User: The target is prefoldin subunit 6 from Kickxellaceae, possibly just one domain of it: MAEKRQALEKVTMALQELRKEQATLVSNHQKLDSQLQENEIVEKEFKHLKDNARIYKLIGPVLVPQEKAEATTNVQKRLEYIRDELKRVDARLKKLSEDQQTTSMDAYKLQMELQNASTSASA

The starting design is an 83-residue minibinder: MTPAERAARRRRRIRAYLREVAPALVELYLEHPGEEIFIDPQDALAGDPEATAEEFRRFMREMRQVIREARRRARRELRRRAA

Predicted starting complex, target first:
């Protein structure tokens, strides 16, 4: 009885921690998705530029000139980084979902065992 | 701070930032009249981790408006210099 109650408490705390991490990752995913959309717009704009267009990077309030080839490469590197981060977050969210399912089942089994033990003691 | 208060602070920050950028844009269009110029806003406010997709679209619209106004101001100044 005491061992099972202690195990249920531990499993419940683990489930709470998994849910907290999930909330953080969902928030991070939304931020990365916003960054992805912005950089996709920038990449699209680059495709429509004339060959002789002048390109400037905005760093704070300062306009810094860039070569078109370098600017294009930089946008592509930014997109690759963001997409890779999204893959990592998606993989972790999938693992958390699987861990939550397993942990929830463990909690359910322990709760049923405690309930059955309580019912038997009353009888 | 509530999410609404954070959003309002972000909007104020964006407006102040765009006001700070605008003179440099006018000078740029004075220097390169008639040329196609692209401004990559990567390091501006685009990476704000709390911005929503709607707030990002608003920033892009406001930035385009600032660019258009800077272009118009530069054109007026060039006409004045030619007169």
């Amino acid at each position: 009885m005491a061992e099972k109650r202690q195990a249920l408490e531990k499993v419940t705390m683990a489930l709470q921690e998994l849910r907290k991490e999930q909330a953080t990752l969902v928030s991070n995913h939304q931020k990365l998705d916003s960054q992805l959309q912005e950089n996709e717009i920038v990449e699209k704009e680059f495709k429509h530029l004339k060959d002789n267009a002048r390109i400037y990077k905005l760093i704070g309030p300062v306009l810094v000139p860039q070569e078109k080839a370098e600017a294009t490469t930089n946008v592509q590197k930014r997109l690759e980084y963001i997409r890779d981060e999204l893959k990592r977050v998606d993989a972790r969210l999938k693992k958390l979902s699987e861990d939550q399912q397993t942990t929830s089942m463990d909690a359910y089994k322990l709760q049923m065992e405690l309930q059955n033990a309580s019912t038997s003691a009353s009888a | 701070m509530t999410p609404a208060e954070r959003a309002a602070r972000r909007r104020r920050r964006i407006r102040a930032y765009l006001r700070e950028v605008a003179p440099a844009l006018v000078e740029l269009y004075l220097e390169h009249p008639g040329e196609e110029i692209f401004i990559d806003p990567q390091d501006a406010l685009a990476g704000d981790p709390e911005a929503t997709a709607e707030e990002f679209r608003r920033f892009m619209r406001e930035m385009r408006q600032v660019i258009r106004e800077a272009r118009r101001r530069a054109r007026r100044e060039l006409r004045r210099r030619a007169a």

How does it sit?

Reply: The binder's strand pairs with the target's through backbone hydrogen bonds to target Arg54, Tyr56 and Leu58. Its first helix covers target Tyr56, Leu58, Pro61 and Leu63, while its third lies along the target helix bearing Glu38 and Glu45. All structures here are modelled, so every effect on binding is a prediction.

User: With that as the parent sequence, what does Val21Ile do? Binder Val21 rests against target Leu58 and Pro61.

Reply: Predicted affinity is about the same, so the parent stays. Isoleucine keeps target Pro61 and trades Leu58 for Leu63, apparently an even exchange of hydrophobic contacts.

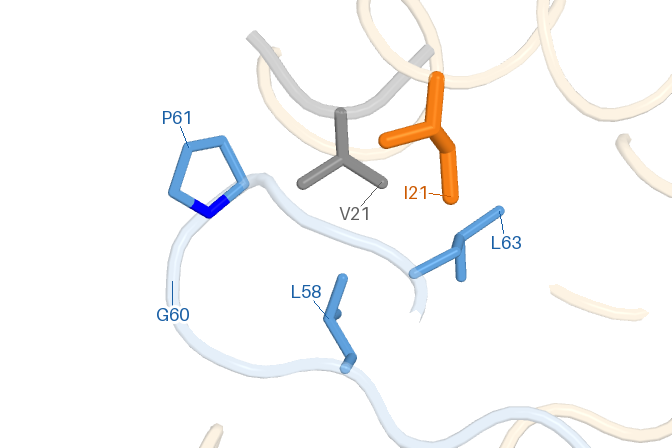
Val21Ile, with the old side chain gray, the new one orange, and target Leu58, Gly60, Pro61 and Leu63 blue. These views use one predicted model apiece and draw its polar contacts as dashes; a bond that most other predictions lack is treated as absent in the text.

User: What about Phe38Leu/Ile39Tyr/Asp40Leu/Asp43Met? Phe38 nestles among target Val42, Glu45, Phe46, Leu49 and Ile55, Ile39 touches target Leu58 and Leu63, Asp40 forms a salt bridge with target Arg78, and Asp43 only grazes the target.

Reply: This variant ranks lower and cannot be placed reliably. Changing three neighbouring strand residues may spoil the fit, though no single substitution can be blamed.

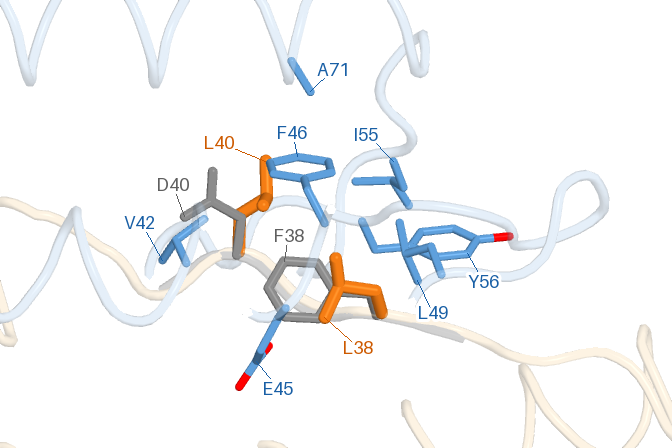
Phe38Leu and Asp40Leu with target Val42, Phe46, Ile55 and Tyr56.

User: And Ile37Gln? The isoleucine lies against target Tyr56.

Reply: Computed binding goes down sharply, and no dependable pose emerges. Isoleucine favors strand structure, so flexible, polar glutamine may support the binder's pairing edge less well.

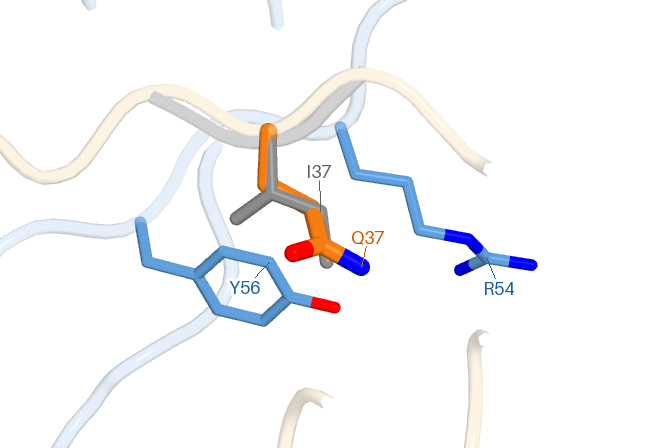
Ile37Gln beside target Arg54 and Tyr56.

User: How does Glu35Tyr/Phe38Glu/Phe56Arg/Arg64His fare? Glu35 and Arg64 form salt bridges with target Arg54 and Glu45 respectively, Phe38 fills its pocket, and Phe56 touches target Glu38 and Ile41.

Reply: It is expected to be a much weaker binder. Its placement is uncertain, but removing two salt bridges while charging two aromatic positions plausibly contributes.

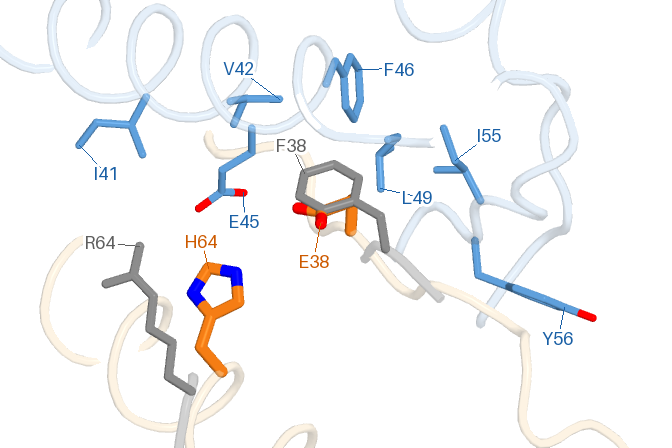
Phe38Glu and Arg64His with target Ile41, Glu45, Phe46 and Leu49.

User: Consider Glu35Asn/Asp43Pro/Glu50Ala/Arg64Pro. Binder Glu35 and Arg64 make those salt bridges, while Asp43 and Glu50 have little or no target contact.

Reply: Predicted affinity is far lower, with no trustworthy pose. Besides the lost charges, two prolines land in binder helices, which they may disrupt.

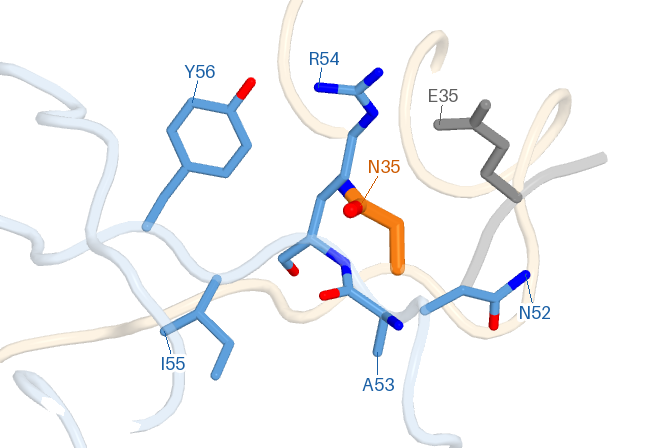
Glu35Asn, overlaid on the parent's pose, near target Ala53, Arg54 and Ile55.

User: What happens with His32Ser? The histidine leans on target Arg54 and hydrogen-bonds to it.

Reply: The variant ranks far lower, and its position on the target is unresolved. Serine is probably too short to replace the ring against target Arg54.

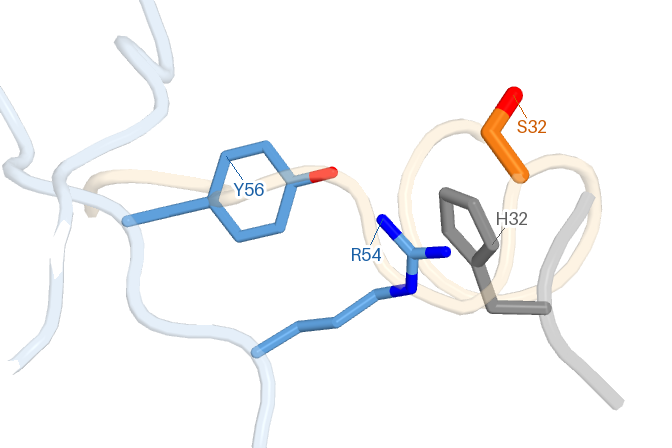
His32Ser, overlaid on the parent's pose, with target Arg54 and Tyr56.

User: And Leu28Ile/Phe38Ser/Asp40Ala/Pro49Ile? Leu28 touches target Tyr56, Phe38 fills the pocket, Asp40 pairs with target Arg78, and Pro49 has no lasting contact.

Reply: The modelled interface deteriorates. Strand pairing survives, Ile28 adds target Leu63, Ile49 grazes target Ser34, and binder Asp43 takes over the salt bridge. Ser38, however, keeps only target Leu49 from the pocket, a possible source of the loss.

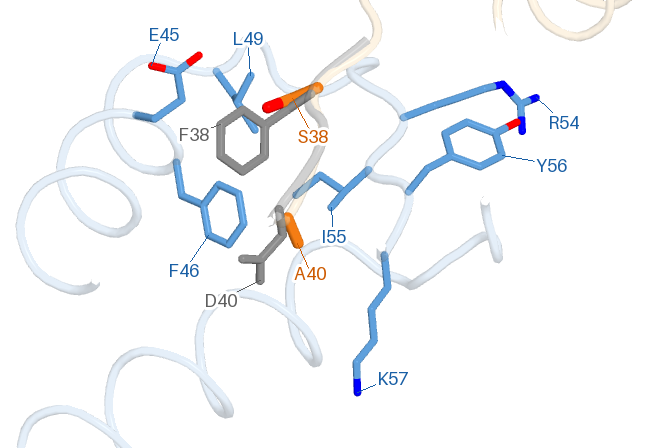
Phe38Ser and Asp40Ala with target Phe46, Leu49, Ile55 and Lys57.

User: What of Gln42Asp? The glutamine sits in a loop and hydrogen-bonds to target Arg78.

Reply: Computed binding goes up greatly, and this becomes the parent sequence. Asp42 touches target Leu58 and hydrogen-bonds to the backbone of target Gly60. Binder Ala51 and Ala53 now reach target Lys31, although some contacts go, including the salt bridge to target Glu45. The short carboxylate may pin the loop and help reseat the binder.

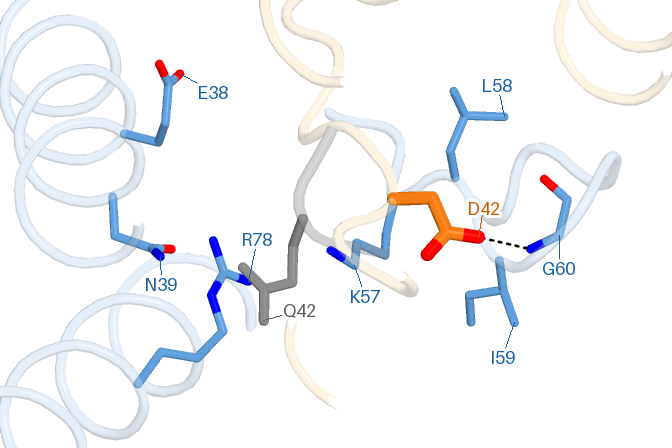
Gln42Asp among target Lys57, Leu58, Gly60 and Arg78.

User: On that parent, what does Ala51Gly do? The alanine's backbone hydrogen-bonds to target Lys31.

Reply: Predicted affinity is much lower. Gly51 merely brushes target Ser34, and binder Asp42 leaves target Leu58 and Gly60 for Arg78. The loop may loosen in this setting, but glycine could make the same backbone bond, so the cause is unclear.

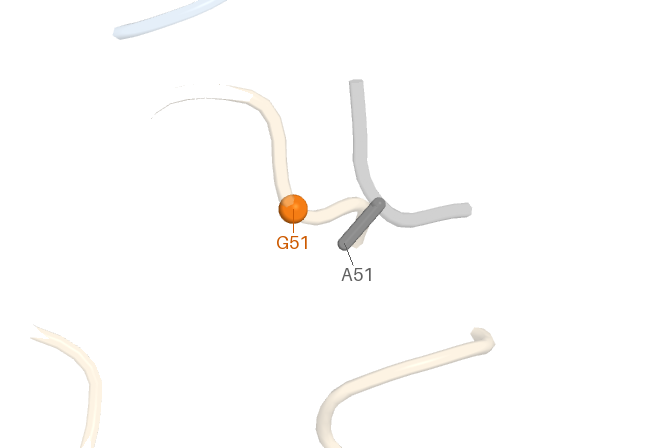
Ala51Gly, with the parent overlaid on the variant's pose and no target residue close enough to draw.

User: And Phe56Leu? In this parent the ring lies on target Ser34, Gln35 and Glu38.

Reply: The variant is expected to be a weaker binder. The pose shifts, Leu56 meets target Glu38, Asn39 and Val42, and binder Tyr17 loses its hydrogen bond to target Gly60. The broader ring may hold the helices in register better.

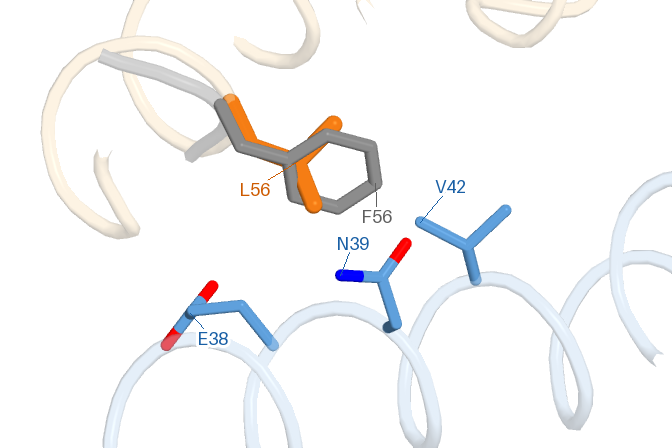
Phe56Leu, with the parent overlaid on the variant's pose, beside target Glu38, Asn39 and Val42.

User: How about Glu20Phe/His32Tyr/Pro41Met/Asp42Arg? Glu20 touches target Pro61, His32 target Arg54, Pro41 target Val42 and Lys57, and Asp42 target Leu58 and Gly60.

Reply: It ranks about level, so the parent stays. Phe20 and Tyr32 keep their packing partners, while Met41 makes little contact. Arg42 hydrogen-bonds to target Asn39 and Asn74 but approaches the like charges of target Lys57 and Arg78. Gains and costs may cancel.

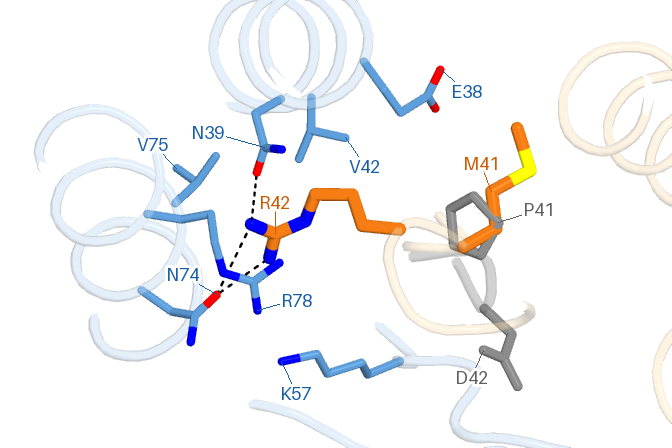
Asp42Arg and Pro41Met, with the parent overlaid on the variant's pose, near target Asn39, Lys57, Asn74 and Arg78.

User: What does His32Glu do, replacing the ring on target Arg54?

Reply: Computed binding goes down steeply, with no reliable pose. An opposite charge seems insufficient here, perhaps because the arginine favors a flat ring to lie against.

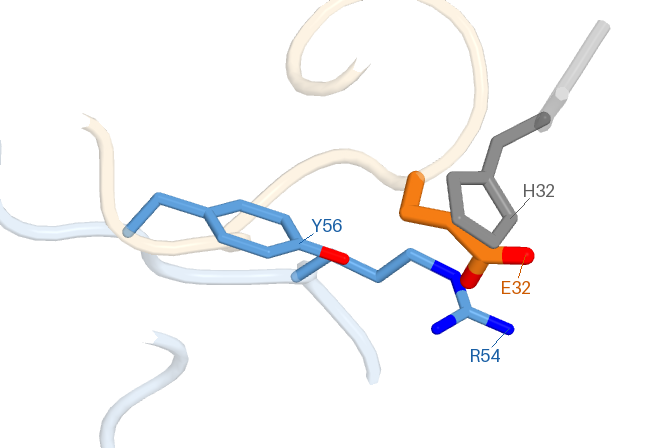
His32Glu, overlaid on the parent's pose, with target Arg54 and Tyr56.

User: Consider His32Leu/Phe38Trp/Leu45Asp/Ala53Trp. His32 meets target Arg54, Phe38 occupies the pocket, Leu45 has no persistent contact, and Ala53 touches target Gln30 and Lys31.

Reply: This variant ranks far lower and has no convincing placement. The tryptophans may crowd their sites, though losing the histidine could also matter.

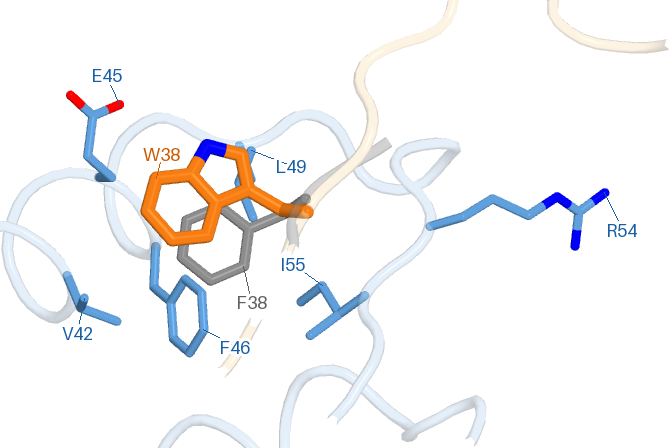
Phe38Trp among target Val42, Phe46, Leu49 and Ile55.

User: And Phe38His/Asp43Trp/Ala51Gly/Arg57Glu? Phe38 occupies the pocket, Asp43 has no persistent contact, Ala51 bonds to target Lys31, and Arg57 bonds to target Ser34.

Reply: Predicted affinity is higher, and all four substitutions enter the parent sequence. Trp43 spreads across target Glu38, Asn39, Val42 and Arg78. His38 retains the strand pairing and target Phe46, Leu49 and Ile55. Glu57 and Gly51 preserve their positions' hydrogen bonds, although the glycine was costly alone. The new tryptophan surface is the likeliest benefit, but it is not isolated.

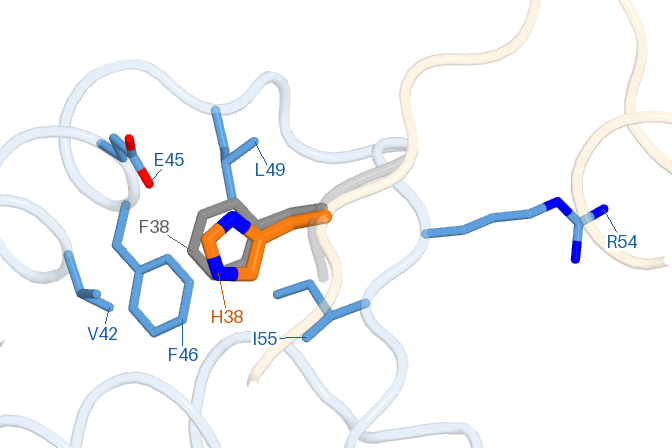
Phe38His among target Val42, Phe46, Leu49 and Ile55.

User: What about His32Ser/Trp43Asp/Gly51Val/Glu55Asp? His32 now bonds to target Arg54 and Tyr56, Trp43 covers its patch, Gly51 bonds to target Lys31, and Glu55 has no regular partner.

Reply: The modelled interface deteriorates. Val51 keeps the backbone bond, but Ser32 and Asp55 make no lasting contact and Asp43 only skims target Arg78. Losing both rings probably accounts for the decline.

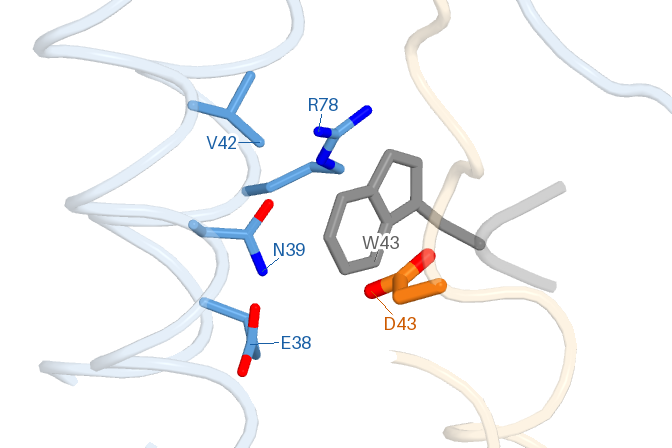
Trp43Asp with target Glu38, Asn39, Val42 and Arg78.

User: And Ile67Val, at a third-helix position with no consistent target contact?

Reply: Computed binding is essentially unchanged, and the parent stays. Valine also sits clear of the target, which likely explains this.

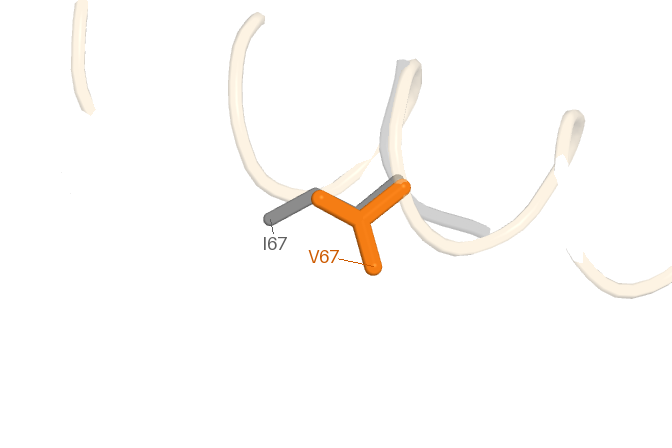
Ile67Val, with no target residue close enough to draw.

User: What does Glu57Asp do? The glutamate touches target Ser34 and hydrogen-bonds to it.

Reply: It ranks about the same and is not kept. The shorter aspartate loses the packing but retains the hydrogen bond, which seems sufficient.

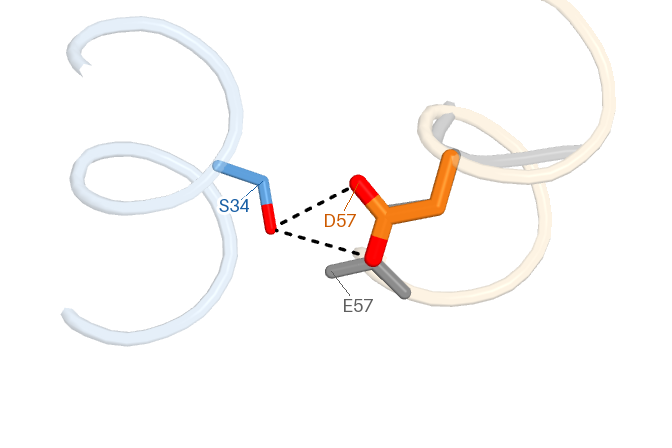
Glu57Asp beside target Ser34.

User: And Glu57Arg, reversing the charge on that same contact?

Reply: Predicted affinity holds steady, so glutamate stays. Arginine makes both contacts with target Ser34, suggesting that charge matters little here and that Arg57Glu contributed little earlier.

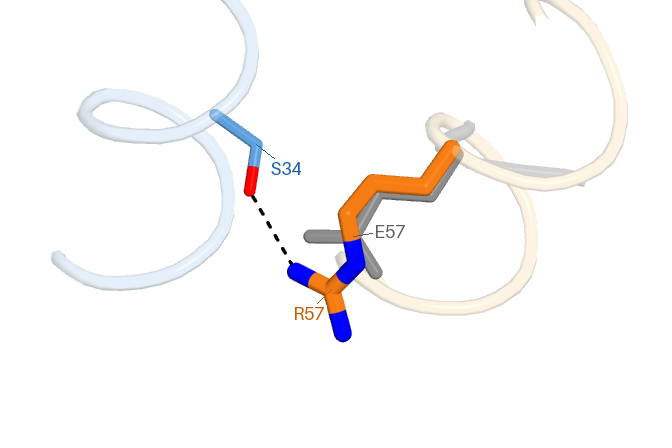
Glu57Arg beside target Ser34.

User: How does Tyr17Phe/His32Asn/Pro41Glu/Trp43Asp fare? Tyr17 bonds to the backbone of target Gly60, His32 to target Arg54 and Tyr56, Pro41 grazes target Leu58, and Trp43 covers its patch.

Reply: Computed binding goes down. Phe17 still packs but lacks the bonding hydroxyl, Asn32 keeps only a bond to target Arg54, and Glu41 and Asp43 just brush target Leu58. Binder Asp42 also lets go of target Gly60. These losses probably add up.

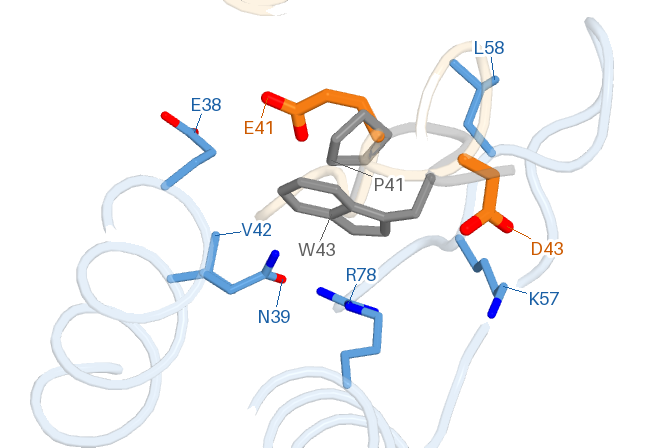
Trp43Asp and Pro41Glu with target Glu38, Val42, Leu58 and Arg78.

User: Which design ranks highest overall?

Reply: The one carrying Phe38His/Gln42Asp/Asp43Trp/Ala51Gly/Arg57Glu, which has a confidently modelled interface and is expected to be a much stronger binder than the start: MTPAERAARRRRRIRAYLREVAPALVELYLEHPGEEIHIDPDWALAGDPEGTAEEFERFMREMRQVIREARRRARRELRRRAA

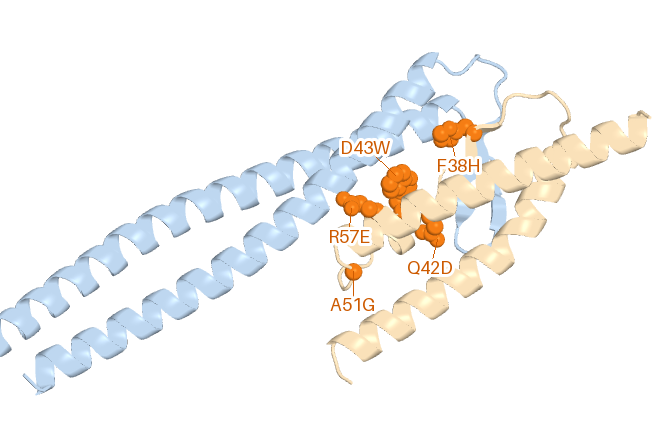
The final complex, with the target pale blue, the binder pale orange, and side chains that differ from the start as orange spheres.

User: What does this target want from a binder?

Reply: The predictions favor backbone pairing between binder positions 36 to 40 and the target strand, supported by isoleucine at 37 and a phenylalanine or histidine ring at 38. Hydrophobic side chains at binder 21, 25, 28 and 39 cover target Tyr56, Leu58, Pro61 and Leu63, while a ring at binder 32, histidine or perhaps tyrosine, meets target Arg54.

Aspartate at binder 42 gives the clearest predicted gain, joining binder Tyr17 in bonding to the backbone of target Gly60. Against the target helix, the models favor phenylalanine at binder 56 and probably tryptophan at 43, whereas 57 accepts either charge.

They disfavor serine or glutamate at binder 32, glutamine at 37, leucine at 56, and glycine at 51 without its accompanying substitutions. Less certainly, since they appear only in combinations, prolines in the binder's helices and serine, glutamate, leucine or tryptophan at 38 also look worth avoiding.